# Nanobody design against a Janthinobacterium Ivy family lysozyme inhibitor

A glutamate stands out at this site, sitting on a strand among proline, isoleucine and phenylalanine side chains. It belongs to the target, an Ivy family c-type lysozyme inhibitor from Janthinobacterium, and the binder is a nanobody (VHH). All structures and outcomes here are computed predictions, not measurements.

Target sequence: MRRTLKLIVLLTLGAAATAPAAAKKTLIEKALACATPTACPYFPAMYRGERDFRLAFEAAIGQAGIARPSWVPNGVAAPVEPIRVDGTTQLFTSVCEPHNCGEHRFMLLYDVATKRMSGLYISPVEGGKAKKRYFGDPGPAQRDVLKKDERD

Starting nanobody: QVQLQESGGGLVQAGGSLRLSCAASGNIFLLISMGWYRQAPGKEREFVASIRSTGRTYYADSVKGRFTISRDNAKNTVYLQMNSLKPEDTAVYYCAVELPDYDKPGSAKIYWGQGTQVTVSS

Computed backbone of the complex, before any changes:
């Protein structure tokens, strides 16, 4: 019986367990956990740094036939903040055209679990009131959130 | 082009109540928060309470349970209900409105009201 030679397979495992580097928080995780405006990432950083967020935005406006404005993502922007809506937590943010935020803006809700974006697009109309377009199929609760900053 | 109109300050006895209001108007787009700070003579301005565009509220520990902040979204007006007032609540109360900084994308700027005096006598 050759019992003495089965020990050797164990010796190679002592070096295998490197301690994992501490995981860097994503911008999505920072937004979900942010407690103050200075702790929350803003729309430009979120758009550039989170591929799923950017693709969700582009898919939603593309399906709606909205051409991406030149001031996305670097327009005037709000922080990306968690909000309870319709029993779920979603990320709320907005971005607008510099010097024209009353007539040209996006109000946005991003559902992290589904990776889907919904929004309200306000765009200028020559000689008339700005046009309002919901996109991404927001339900009534999402629409109530999206229209909170319609005043002016 | 942001205009803040405060009201509701005055003189009150200890244990009494006051309600402050601040109506914001003008170029108020992408509102981040509305709130109140206060400054007693010889002291630095300190945070009192805020309400974010999401409806989330924050309070300084010294006012928790006594003060309540609320907002009327349709009027862009913030209210501070101050109950169980103490002499140490005596200060000038400033409305504060936080908006994106148009000159520095990804940052915020605070616009201040002129302040309203609250005096609590013992």
């Amino acid at each position: 019986m050759r019992r003495t030679l089965k020990l050797i397979v164990l010796l190679t495992l002592g070096a295998a367990a490197t301690a994992p580097a501490a995981a860097k928080k994503t911008l999505i995780e920072k937004a979900l956990a942010c407690a103050t405006p200075t702790a929350c990432p803003y729309f430009p950083a979120m758009y550039r740094g989170e591929r799923d967020f950017r693709l969700a935005f582009e898919a939603a406006i593309g399906q709606a036939g909205i051409a991406r404005p030149s001031w996305v993502p670097n327009g005037v922007a709000a922080p990306v903040e968690p909000i309870r809506v319709d029993g779920t937590t979603q990320l709320f943010t907005s971005v607008c055209e510099p010097h024209n935020c009353g007539e040209h803006r996006f109000m946005l809700l991003y559902d992290v679990a589904t990776k889907r974006m919904s929004g309200l697009y306000i765009s200028p109309v020559e000689g008339g009131k700005a046009k309002k377009r919901y996109f991404g199929d927001p339900g009534p609760a999402q629409r109530d959130v999206l229209k909170k900053d319609e005043r002016d | 082009q942001v205009q803040l109109q405060e009201s509701g300050g005055g003189l009150v006895q200890a244990g009494g109540s006051l309600r402050l209001s601040c109506a914001a108007s003008g170029n108020i787009f992408l509102l981040i928060s509305m709130g109140w700070y206060r400054q007693a003579p010889g002291k630095e301005r300190e945070f009192v309470a805020s309400i974010r565009s999401t409806g989330r509220t924050y309070y300084a520990d010294s006012v928790k349970g006594r003060f309540t902040i609320s907002r009327d979204n349709a009027k862009n007006t913030v209210y501070l209900q101050m109950n169980s007032l103490k002499p140490e609540d005596t200060a000038v109360y400033y409305c504060a409105v936080e908006l994106p900084d148009y000159d520095k994308p990804g940052s915020a700027k605070i616009y201040w009201g002129q302040g309203t005096q609250v005096t609590v006598s013992s």

Numbering is sequential along each chain and follows no antibody scheme. Mutations are always in the nanobody, and the residues they contact are the target's. Each step is made from, and compared with, the reference, which is the best design so far.

Step 1. T54→V/Y58→F removes two hydroxyls from CDR2, where T54 rests on E81 and I83, and Y58 hydrogen-bonds to the A35 backbone. Our model suggests that the pair enhances recognition, and it becomes the reference. V54 adds F92 and a backbone hydrogen bond to K148, F58 lies against A35, and nanobody R56 gains a salt bridge to E81. Valine probably suits the nonpolar I83 and F92, though either mutation could be responsible.

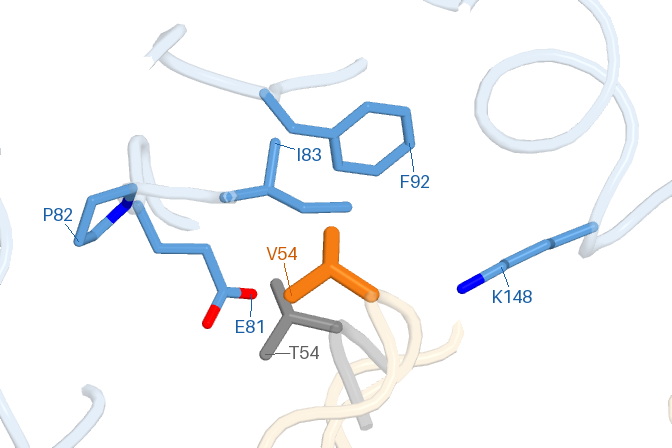
T54→V beside target E81, I83, F92 and K148, with the old side chain gray, the new one orange and target residues blue. In every panel, a dashed line is a polar contact in that particular model; the text goes by what most predictions agree on, which may be fewer bonds.

Step 2. L31→Y/R56→L replaces a CDR1 leucine that grazes D149 and an arginine that pairs with E81, rests on P82 and hydrogen-bonds to the C34 backbone. Predicted engagement is greatly reduced. The variant cannot be placed reliably, but losing arginine's polar contacts is a plausible cause.

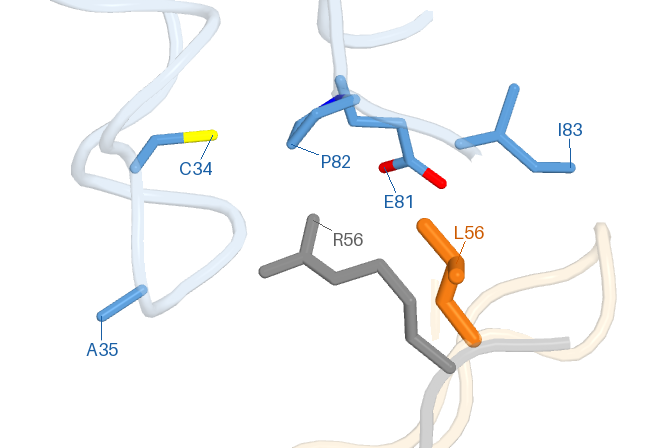
R56→L with target C34, E81 and P82.

Step 3. I28→R/L30→I alters CDR1, where I28 touches R151 and L30 nestles among V76, A77, S94, V95, C96 and R105. Once these mutations are made, the modelled interaction is undermined. R28 meets G102 and D152, I30 reaches only A78, S94 and C96, and nanobody F29 loses C101, G102 and R105. Isoleucine, branching nearer the backbone, may fit this patch less well.

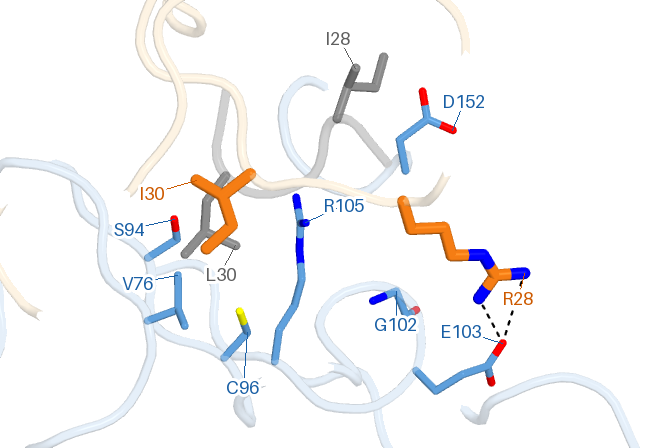
I28→R/L30→I with target V76, S94, C96, G102 and D152.

Step 4. S53→G/V54→P changes a serine that skims E81, F92, K148 and D149, and the valine lying on E81, I83 and F92. The result is a predicted improvement and the new reference. G53 only grazes K148. P54 keeps valine's packing without its hydrogen bond to K148, whose backbone now bonds to nanobody framework residue R71. Glycine and proline may together favor a suitable turn.

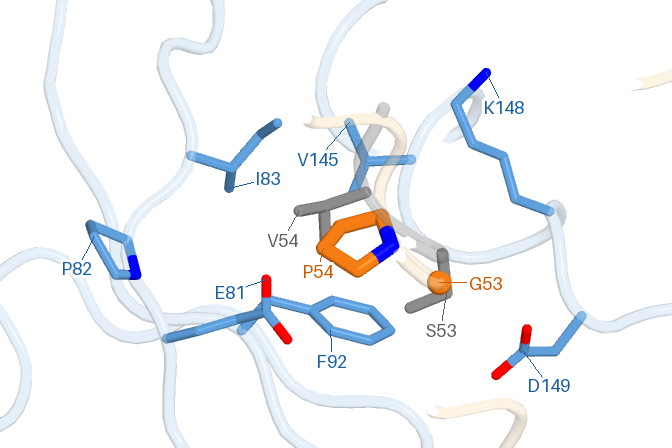
S53→G/V54→P with target E81, I83, F92 and K148.

Step 5. I32→A/P54→T/F58→Y shortens the isoleucine against P37 and P79, replaces the proline on E81, I83 and F92, and adds a hydroxyl to F58, which now lacks a steady partner. In this variant, the computed interaction is much weaker, with no dependable pose. Lost nonpolar packing at 32 or 54 could be why.

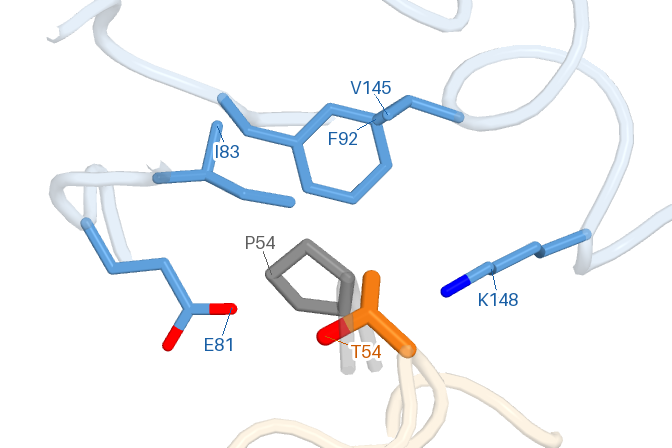
P54→T with target E81, I83 and F92.

Step 6. G55→D/Y102→N changes a glycine that brushes K148 and a CDR3 tyrosine resting on V76. The pair is predicted to reduce affinity sharply. D55 forms a salt bridge with K148 and N102 still meets V76, but nanobody P54 loses E81 and R71 loses its bond to K148. The new charge pair apparently cannot offset a disturbed CDR2 or the missing aromatic ring.

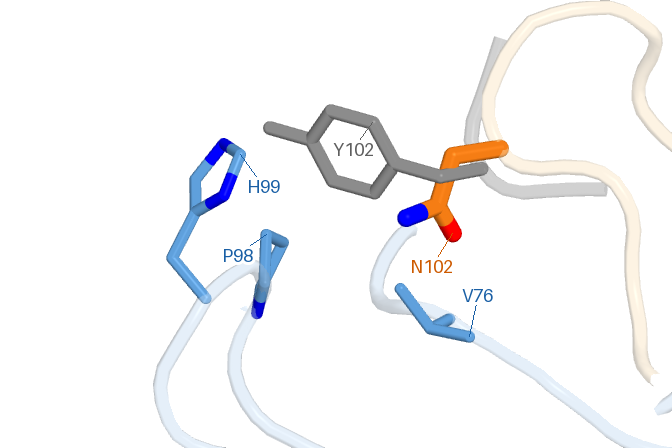
Y102→N with target V76, P98 and H99.

Step 7. R52→S/P54→V replaces an arginine that lies on P37 and salt-bridges E81, plus the proline on E81, I83 and F92. Our model suggests that recognition is essentially unaffected, so the reference stays. S52 hydrogen-bonds to E81 and V54 keeps proline's partners, while framework contacts with K148 disappear. The salt bridge from 52 seems replaceable.

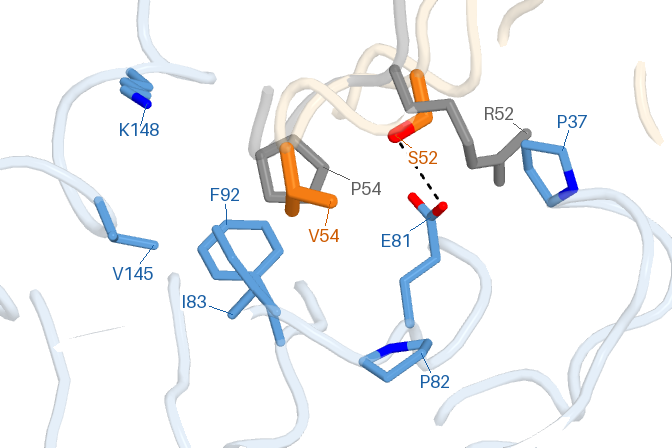
R52→S/P54→V with target P37, E81, I83 and F92.

Step 8. F58→L/G106→S changes a phenylalanine with no lasting contact and a CDR3 glycine at the edge of Y42. Predicted engagement falls steeply, and no reliable pose emerges. The contacts do not explain this, though CDR3 may need glycine's flexibility.

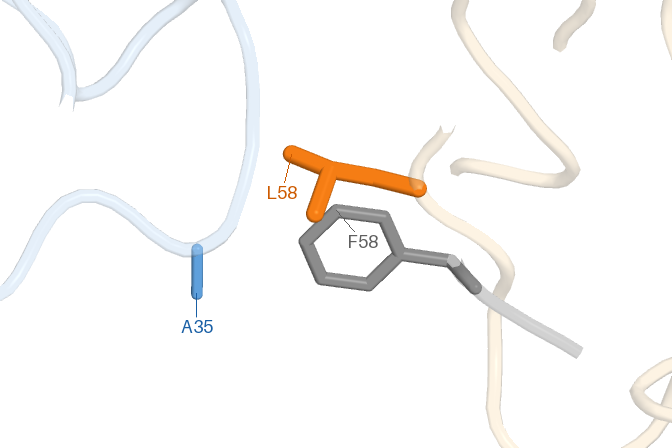
F58→L with target A35.

Step 9. G26→Y/L31→F puts rings into CDR1, where the G26 backbone hydrogen-bonds to R151 and L31 grazes D149. With both in place, the modelled interaction is badly undermined. F31 packs against D149 and nanobody N73 gains hydrogen bonds, but Y26 finds no steady partner and nanobody P100 loses A77. The added bulk may shift how the loops sit.

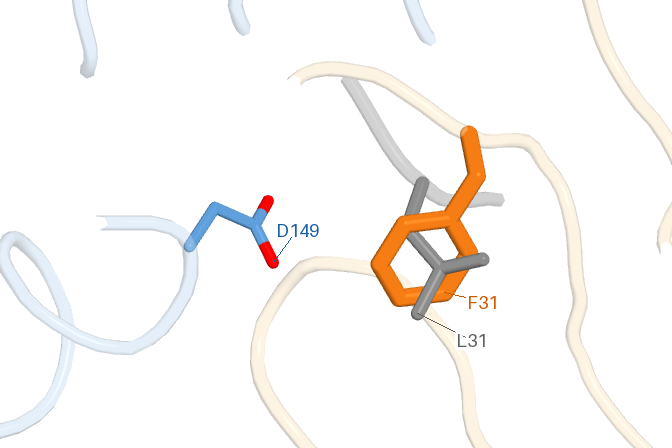
L31→F with target D149.

Step 10. P54→T/A108→S replaces the proline on E81, I83 and F92 and a CDR3 alanine that scarcely reaches Y42. The prediction is a large regression. S108 stays marginal, and T54 keeps the packing and adds a backbone hydrogen bond to K148. However, nanobody R71 loses its bond to K148, and F29 loses R105 and R151. Threonine's hydroxyl may suit the nonpolar patch poorly, consistent with steps 1 and 5.

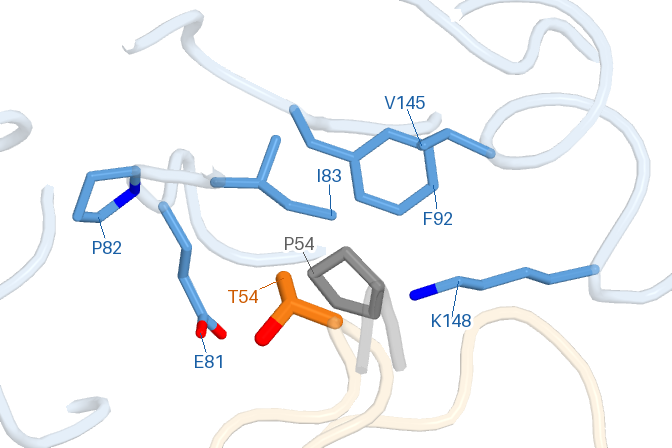
P54→T with target E81, I83, F92 and K148.

Step 11. I28→A/G53→D/F58→S changes lightly engaged residues: I28 now just brushes R151, G53 grazes K148, and F58 has no steady contact. The computed interaction is greatly weakened, leaving no trustworthy pose. Repulsion between D53 and target D149 is one possible cause.

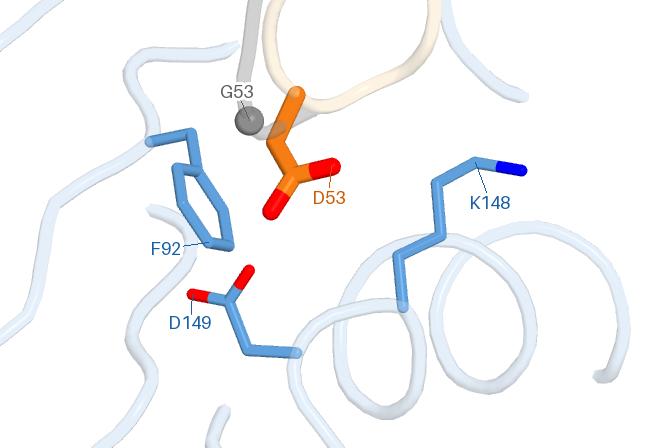
G53→D, laid onto the reference's pose, with target F92, K148 and D149.

Step 12. I32→F/G55→Y enlarges the isoleucine on P37 and P79 and the glycine near K148. This is expected to be a strongly affinity-reducing change, and the complex cannot be modelled with confidence. Taken with step 5, it hints that the space by the two prolines is sized for isoleucine, although Y55 may contribute.

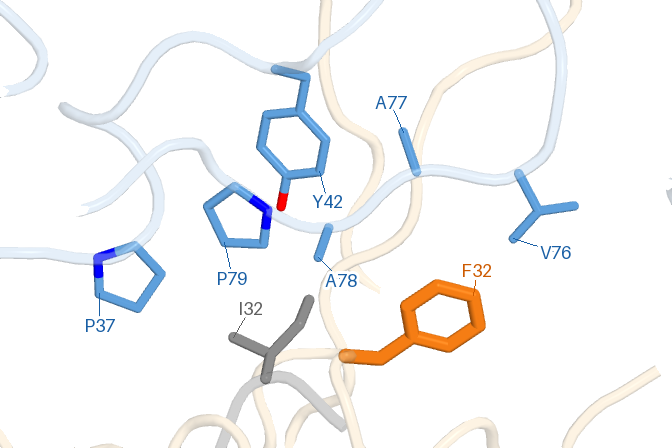
I32→F with target P37, Y42 and P79.

Step 13. R52→S/G53→S/F58→N replaces the arginine on P37 and E81, the glycine near K148 and the unengaged phenylalanine. Our model suggests enhanced recognition, and this becomes the reference. S52 hydrogen-bonds to E81, S53 makes only light contacts, and N58 hydrogen-bonds to the A35 backbone. Short polar side chains may make these bonds with little crowding. The starting Y58 also bonds to A35, so that bond alone is an unlikely explanation.

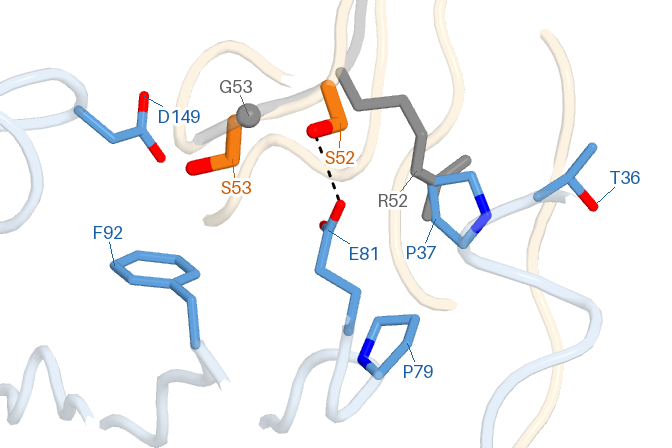
R52→S/G53→S with target P37, E81, F92 and D149.

Step 14. F29→D/S53→M/G55→Y changes the phenylalanine on C101, the serine skimming E81, F92, K148 and D149, and the glycine near I83 and K148. Predicted engagement is reduced. D29 still touches C101, M53 reaches F92, S94, M107 and D149, and Y55 lies on K148, which nanobody N73 loses. A charge at 29 or crowding in CDR2 may outweigh the extra packing.

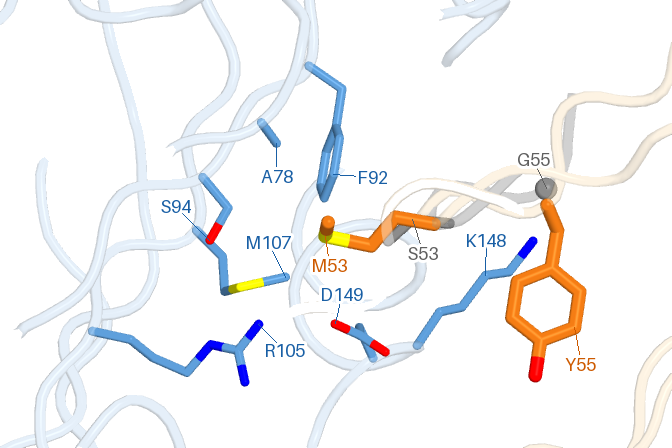
S53→M/G55→Y with target F92, S94, M107, K148 and D149.

Step 15. S53→F/N58→F replaces that same serine and the asparagine bonded to A35. Once these mutations are made, the modelled interaction is weaker. F53 packs against F92, M107, K148 and D149, and F58 against A35, T36 and P37, but nanobody L30 loses V76 and A77. Bulk in CDR2 may lever CDR1 away from its patch.

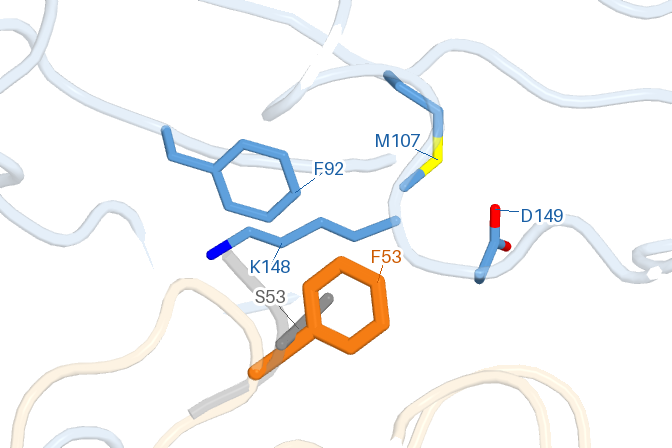
S53→F with target F92, M107, K148 and D149.

The best design is that of step 13, built on steps 1 and 4. It differs from the start by R52→S/T54→P/Y58→N, has a confidently modelled interface, and is predicted to bind far better than the starting nanobody.

Final nanobody: QVQLQESGGGLVQAGGSLRLSCAASGNIFLLISMGWYRQAPGKEREFVASISSPGRTNYADSVKGRFTISRDNAKNTVYLQMNSLKPEDTAVYYCAVELPDYDKPGSAKIYWGQGTQVTVSS

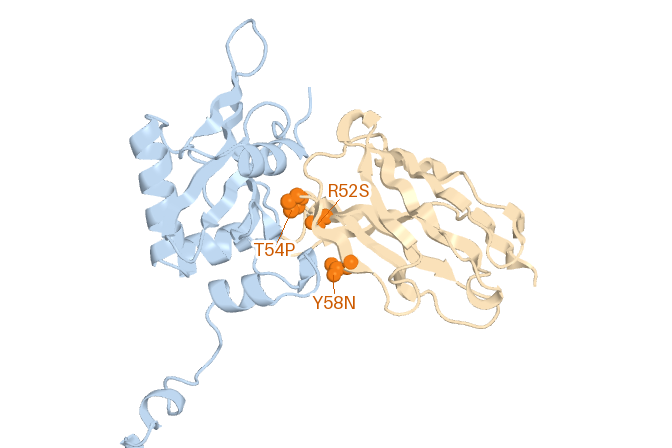
The final complex, with the target pale blue, the nanobody pale orange and side chains that differ from the start as orange spheres.

Because every step combines mutations, the preferences at single positions are inferences. The predictions favor nonpolar anchors on the nanobody: F29 on target C101, L30 among V76, A77, S94 and C96, I32 against P37 and P79, and proline or valine at 54 over I83 and F92. In CDR3, P100 and Y102 cover target V76, and Y102 also hydrogen-bonds to H99. Around these anchors, the predictions favor hydrogen bonds from S52 to target E81, and from R56, N58 and R71 to the target backbone at C34, A35 and K148 respectively.

They disfavor threonine at 54, bulky or acidic residues at 53 and 55, aromatic rings at 31, resizing I32, and replacing the glycines at 26 and 106. Above all, they favor a compact CDR2 that leaves CDR1 seated, even when larger side chains would touch more of the target.